Engineer: The target is thioredoxin from Natronomonas: MSVTLKDFYADWCGPCKTQDPILEELAEDYPDVEFDKVDVDSEQDVANEYQVRSLPTLIVENDQGVVERFVGVTQRDDLETALGDAGA
The starting nanobody is: QVQLQESGGGLVQAGGSLRLSCKASGIIVSLHIMTWYRQAPGKERELVALIYSDGKIFTVDSVKGRFTISRDNVQNTVYLEMNNLKPEDTAVYYCNALDFAKKRQYWGQGTQVTVSS

Predicted structure:
Amino acid sequence: MSVTLKDFYADWCGPCKTQDPILEELAEDYPDVEFDKVDVDSEQDVANEYQVRSLPTLIVENDQGVVERFVGVTQRDDLETALGDAGA
Amino acid sequence: QVQLQESGGGLVQAGGSLRLSCKASGIIVSLHIMTWYRQAPGKERELVALIYSDGKIFTVDSVKGRFTISRDNVQNTVYLEMNNLKPEDTAVYYCNALDFAKKRQYWGQGTQVTVSS
């Protein structure tokens, strides 16, 4: 089961800067999870596909689809629960 | 034209309290991510607390339990209630609104908070 955490962000998004260190620390403990940063300005088609309407938006998904969507700065504990649900 | 006006800053003794206000015009605070930042002399501007359009809040660890962000949708105003103030809280506090649709930010001019020991 392939697990991905997509991090939708933009350079003009102050709260995204607060999310970044949380994700960096999380990634150290989940080497098998793909942490995919999606710049909504350069990858508008992906942002539209996932219907991103606020930032940051974090999406945990696996081979079967989206497992969880978080809008806003999201703490490690909530992300770990979603990663476990996705099979990480 | 968007304007954010901070008020409520001042000089306070350590352990004291202040309530900052950010009165907005040209935007509706309940439709934006509203954020308080602060900048101490010689330091980078840092996020302190924010409130999302749905009312969800985030507060950085250094002020968690002491600072509370809130808003009044009727007055179109965002607040930062600061309790148990410490000298390290001394900074200019800025109100910020994030407009996702227009991909831009709006800043107030800031209000000075000075906490003496």

Analyst: All structures and binding effects here are computed estimates, untested by experiment.

Engineer: Numbering each chain sequentially, what does L98->Y/D99->N do in the binder's CDR3?

Analyst: L98 rests against target W12 and C13, while D99 only grazes W12. The mutant is predicted to bind far more weakly than the start. It has no reliable placement on the target. Tyrosine may be too bulky, but the two changes cannot be judged separately.

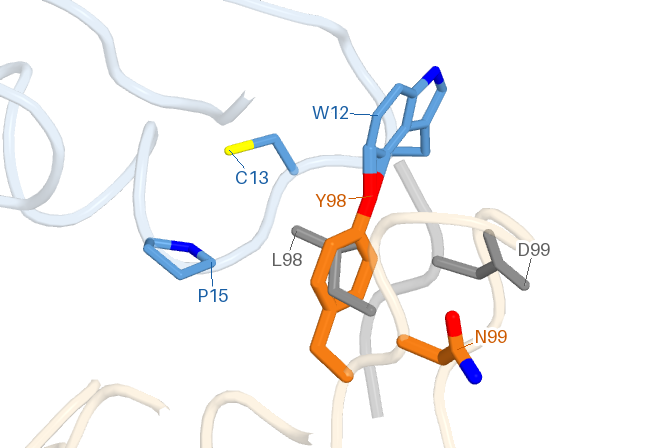
L98->Y/D99->N beside target W12, C13 and P15, with old side chains gray, new ones orange and target residues blue. In every panel, a dashed line is a polar contact in that particular model; a bond that most other predictions lack is treated as absent in the text.

Engineer: What about F58->W in CDR2?

Analyst: F58 lies against target T18 and V73. The predicted effect is negative. Tryptophan reaches the same residues, so the contacts do not explain the loss.

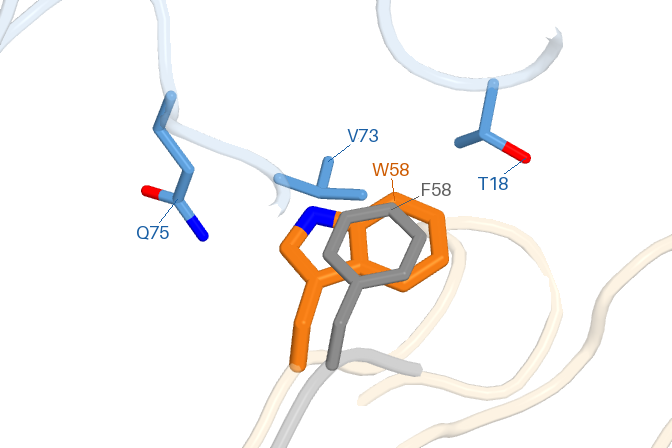
F58->W with target T18, V73 and Q75.

Engineer: And V29->S/L98->G?

Analyst: V29 in CDR1 has no consistent target contact, whereas L98 meets target W12 and C13. This is expected to be a much weaker binder than the start. Its docking is uncertain. Losing leucine's nonpolar contact is a plausible cause, though serine could also disturb CDR1.

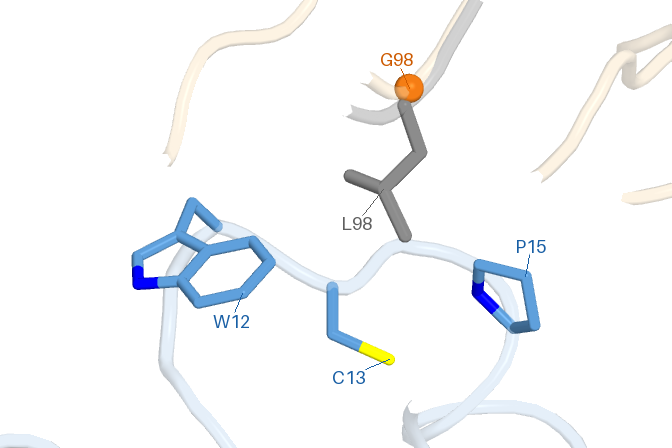
L98->G with target W12, C13 and P15.

Engineer: How does R104->Y fare?

Analyst: R104 in CDR3 only brushes target W12. The change is predicted to weaken binding. No dependable bound arrangement emerges, and so light an original contact offers little explanation.

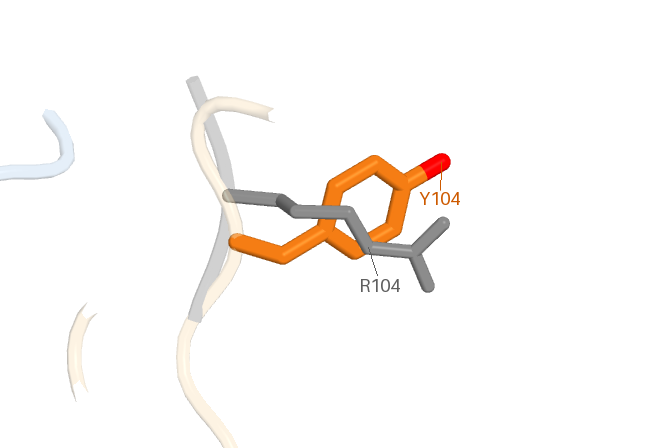
R104->Y, with no target residue near enough to draw.

Engineer: What happens next door with K103->L?

Analyst: K103 lies along target W12 and forms a salt bridge with target D41. Leucine is predicted to diminish binding sharply. The complex becomes uncertain, probably because leucine offers nonpolar surface but cannot pair with the aspartate.

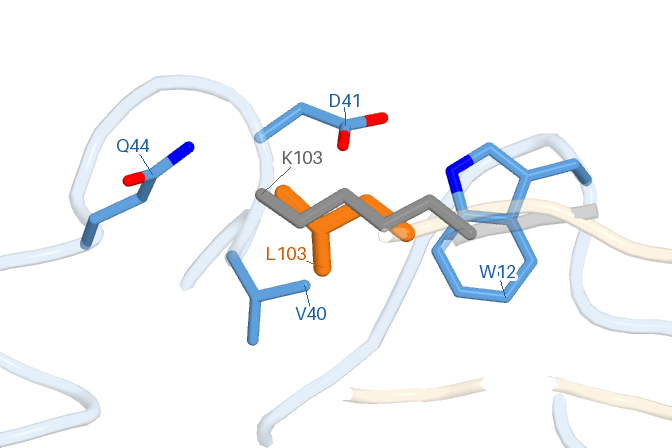
K103->L with target W12, V40, D41 and Q44.

Engineer: Back in CDR2, what about F58->T?

Analyst: This removes the ring that covers target T18 and V73. The mutant is expected to be a weaker binder. Its position is unresolved. With tryptophan also unfavorable, phenylalanine's size and shape seem to suit this patch.

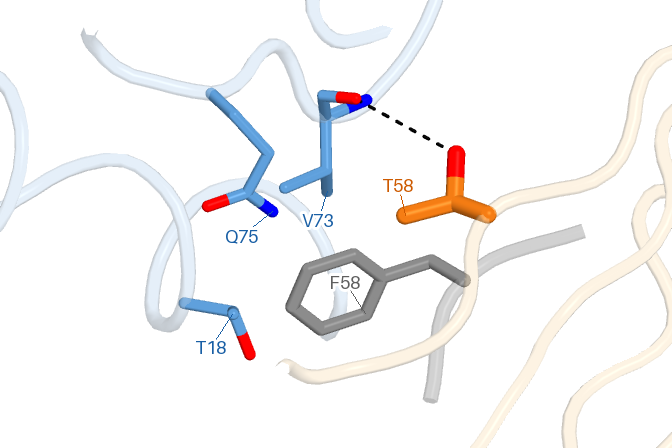
F58->T with target T18, V73 and Q75.

Engineer: And K103->V?

Analyst: Again the lysine touching target W12 and D41 is replaced. The predicted effect is strongly negative, leaving the start as the current lead. No clear binding mode appears. Valine, like leucine, is uncharged, which suggests that the salt bridge matters.

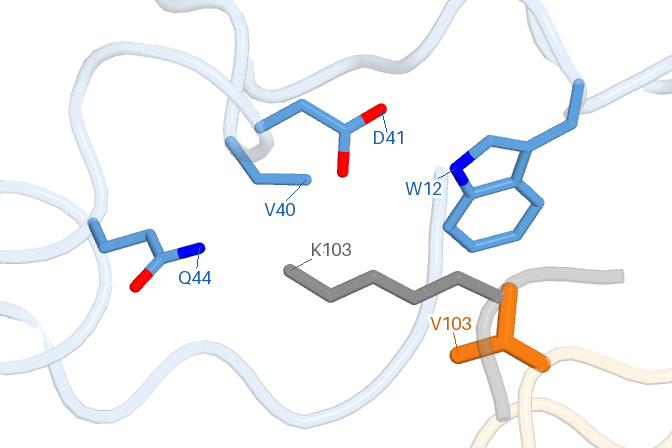
K103->V with target W12, V40, D41 and Q44.

Engineer: What does I33->P do in CDR1?

Analyst: I33 lightly touches target P15, S54 and L55. The mutant is predicted to bind more tightly and becomes the current lead. Proline only grazes target S54, so added contact is not the explanation. It may hold the loop in a useful shape.

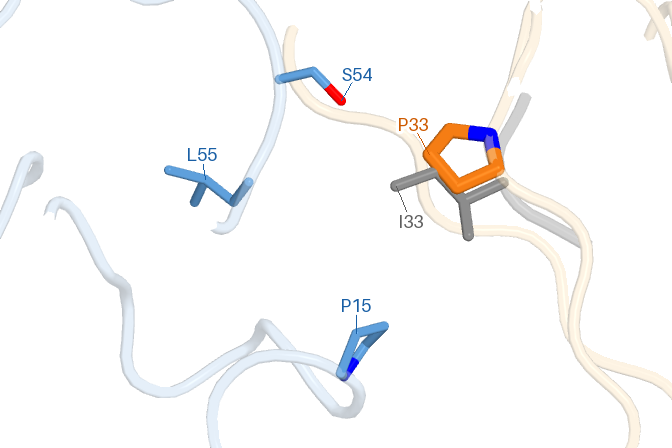
I33->P with target P15, S54 and L55.

Engineer: On that background, what about L50->M?

Analyst: L50 in CDR2 sits against target P15. Predicted binding is essentially unchanged, so the current lead keeps leucine. Methionine also meets P15, and binder Y52 gains contact with target V71. Either nonpolar side chain appears acceptable.

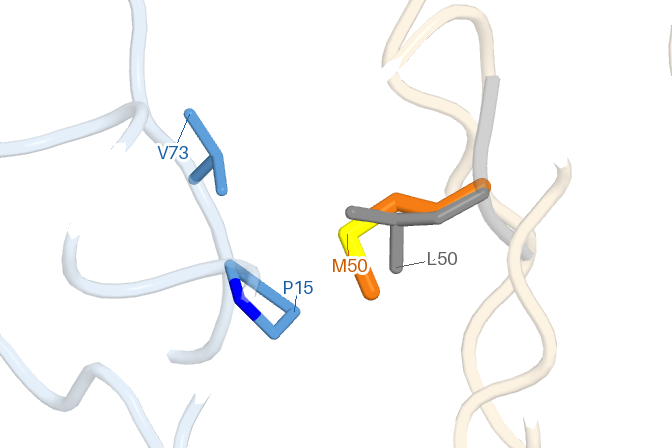
L50->M with target P15 and V73.

Engineer: And L50->R?

Analyst: The same leucine on target P15 is replaced, and this is predicted to weaken binding greatly. The nanobody has no settled placement, perhaps because burying a charge against proline's nonpolar ring is costly.

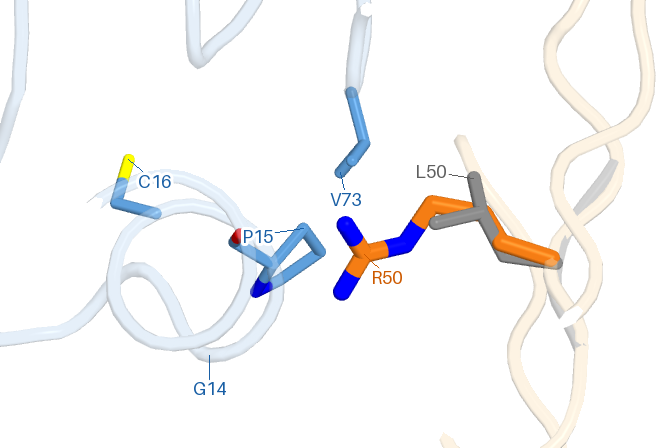
L50->R laid onto the earlier design's pose, with target G14, P15, C16 and V73.

Engineer: How does F100->W fare in CDR3?

Analyst: F100 nestles among target W12, V52, R53, S54 and L55. A much weaker binder is expected. Tryptophan gains target V40 and loses S54 while keeping the others. The larger ring may fit poorly, though that exchange hardly explains so large a loss.

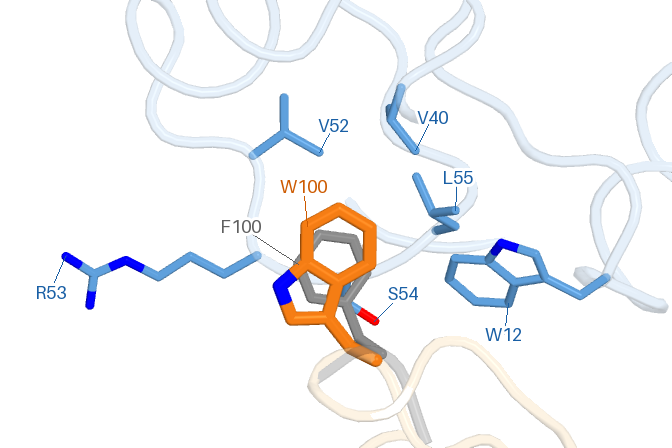
F100->W with target W12, V40 and V52 through L55.

Engineer: What about L50->M/Q105->M?

Analyst: L50 contacts target P15, and Q105 in CDR3 now only skims target W12 and G14. The pair is predicted to strengthen binding, and both changes join the current lead. M50 keeps P15 and M105 rests on G14. Binder L98 trades target C13 for P15, while binder F100 loses target W12. Since L50->M alone is neutral, M105 probably contributes, by itself or together with M50.

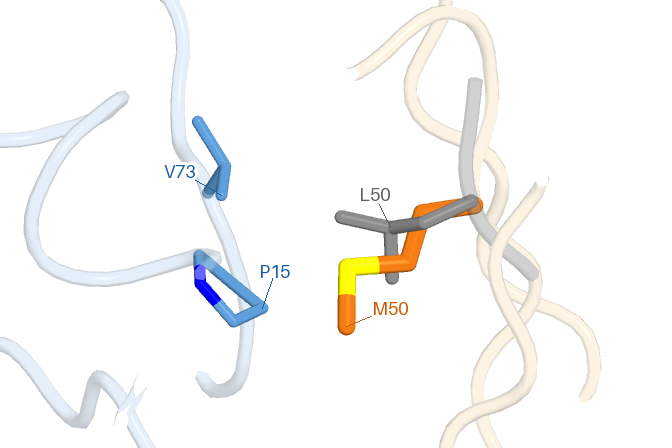
L50->M, from the paired change, with target P15 and V73.

Engineer: And Y52->V in the binder's CDR2?

Analyst: Y52 leans on target G72 and hydrogen-bonds to the backbone of target V73. The change is predicted to boost binding greatly, giving a new current lead. Valine only brushes target V71 and G72, but binder M50 now reaches target G72 and V73, and framework L47 reaches target T18. Removing the bulky ring may let these neighbors settle closer, outweighing the lost hydrogen bond.

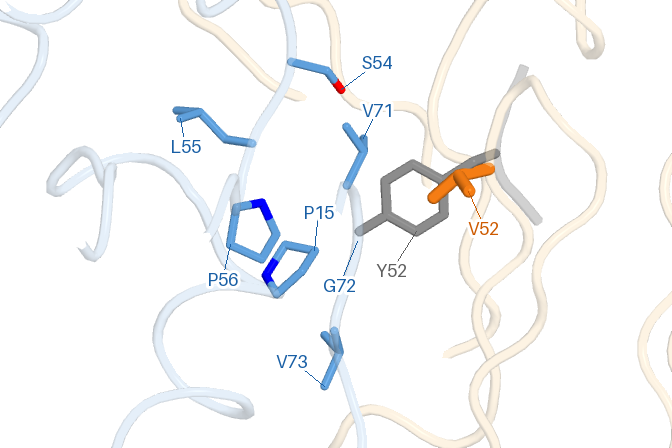
Y52->V with target residues including P15, V71, G72 and V73.

Engineer: What does K56->L/K103->Y do?

Analyst: K56 in CDR2 hydrogen-bonds to target T74 and the backbone of target V71, while K103 engages target W12 and D41. This mutant is predicted to bind far more weakly than the current lead. Its bound geometry is uncertain. Losing the salt bridge would fit the other K103 mutants, but neither change is isolated here.

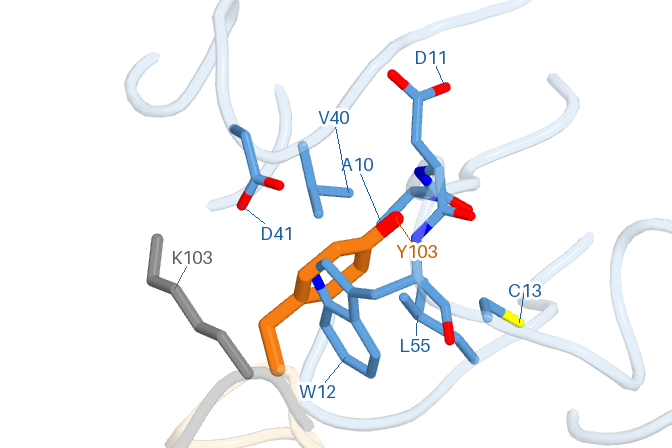
K103->Y laid onto the earlier design's pose, with target residues including W12, V40 and D41.

Engineer: What about L98->Y/F100->W?

Analyst: In the current lead, L98 touches target W12, C13 and P15, and F100 lies along target V52 through L55. The predicted effect is strongly negative. No trustworthy complex emerges. Enlarging both may crowd the interface, and F100->W alone is already unfavorable on an earlier background.

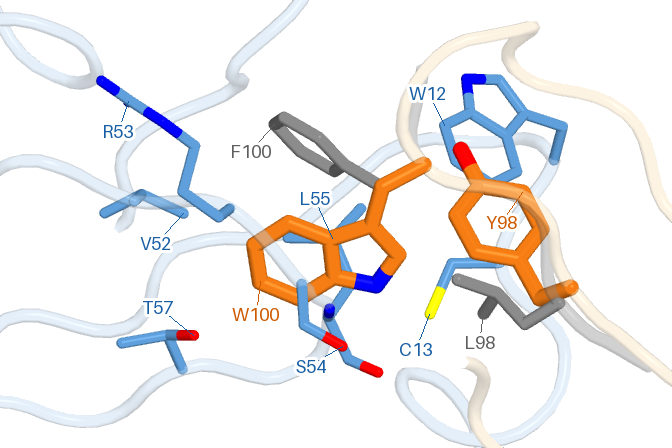
L98->Y/F100->W laid onto the earlier design's pose, with target residues including W12, C13 and V52 through L55.

Engineer: And F100->R?

Analyst: This replaces the ring against the target's V52 to L55 loop. It is predicted to diminish binding severely. New contacts cannot be assigned reliably. A flexible, charged side chain probably cannot reproduce the fit of phenylalanine, which even tryptophan fails to match.

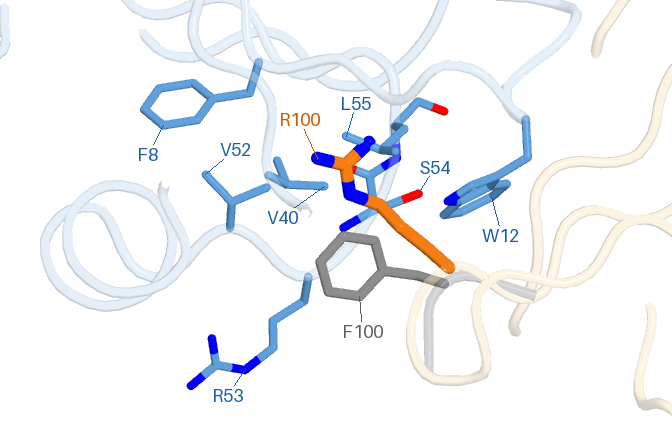
F100->R laid onto the earlier design's pose, with target residues including W12 and V52 through L55.

Engineer: How does K56->A fare?

Analyst: K56 donates hydrogen bonds to target T74 and the V71 backbone. The predicted effect is neutral, and the current lead retains lysine. Alanine makes no lasting contact, while binder V52 settles against target V71. That may compensate, or the hydrogen bonds may offer little over bonding to water.

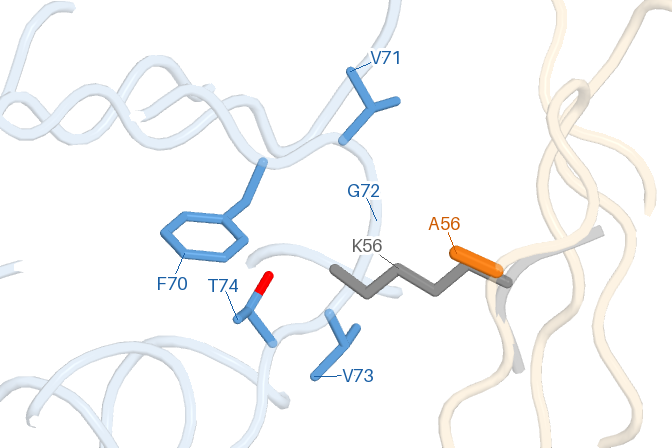
K56->A with target F70 through T74.

Engineer: What happens with P33->R?

Analyst: P33 in CDR1 has only glancing contact with target S54 and L55. The mutant is expected to be a far weaker binder. It finds no convincing placement. Arginine may be too large for this space, or may give up a loop shape that proline supports.

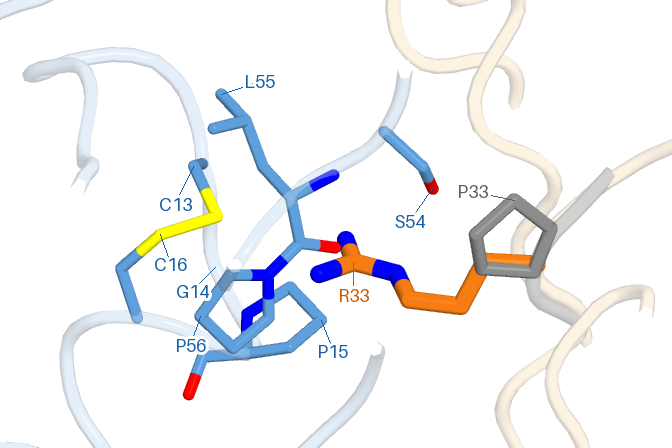
P33->R laid onto the earlier design's pose, with target C13 through C16 and S54 through P56.

Engineer: Which design comes out best overall?

Analyst: The one carrying I33->P/L50->M/Y52->V/Q105->M, which has a confidently modeled interface and is predicted to bind far more tightly than the start: QVQLQESGGGLVQAGGSLRLSCKASGIIVSLHPMTWYRQAPGKERELVAMIVSDGKIFTVDSVKGRFTISRDNVQNTVYLEMNNLKPEDTAVYYCNALDFAKKRMYWGQGTQVTVSS

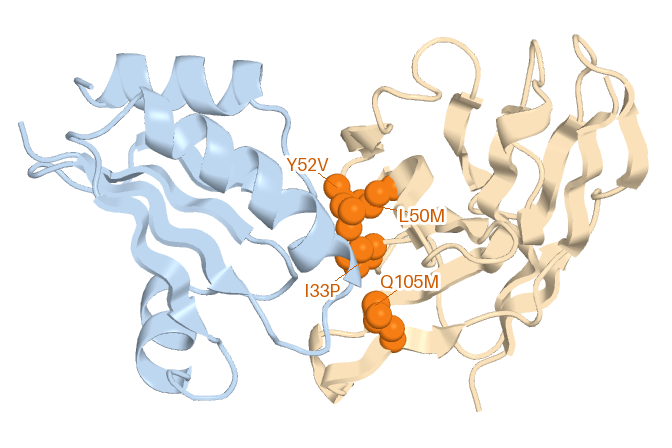
The whole final complex, with the target pale blue, the binder pale orange and side chains that differ from the start as orange spheres.

Engineer: What does this target want from a binder?

Analyst: The predictions favor closely fitted nonpolar contacts alongside a salt bridge. In CDR3, that means leucine at 98 against target W12, C13 and P15, phenylalanine at 100 along target V52 through L55, and lysine at 103 spanning target W12 and D41. Methionine at 105, favored together with methionine at 50, covers target W12 and G14.

Elsewhere, binder L47 and M50 meet target P15, and binder F58 lies against target T18, I22, V73 and Q75. Compact residues are favored at binder positions 33 and 52, namely proline and valine, although they touch little themselves. The hydrogen bonds of binder K56 appear dispensable.

The predictions argue against arginine at binder positions 33, 50 or 100, tryptophan at 58 or 100, threonine at 58, tyrosine at 104 and uncharged replacements at 103. Tyrosine and glycine at 98 also look unfavorable, though that evidence comes only from paired changes.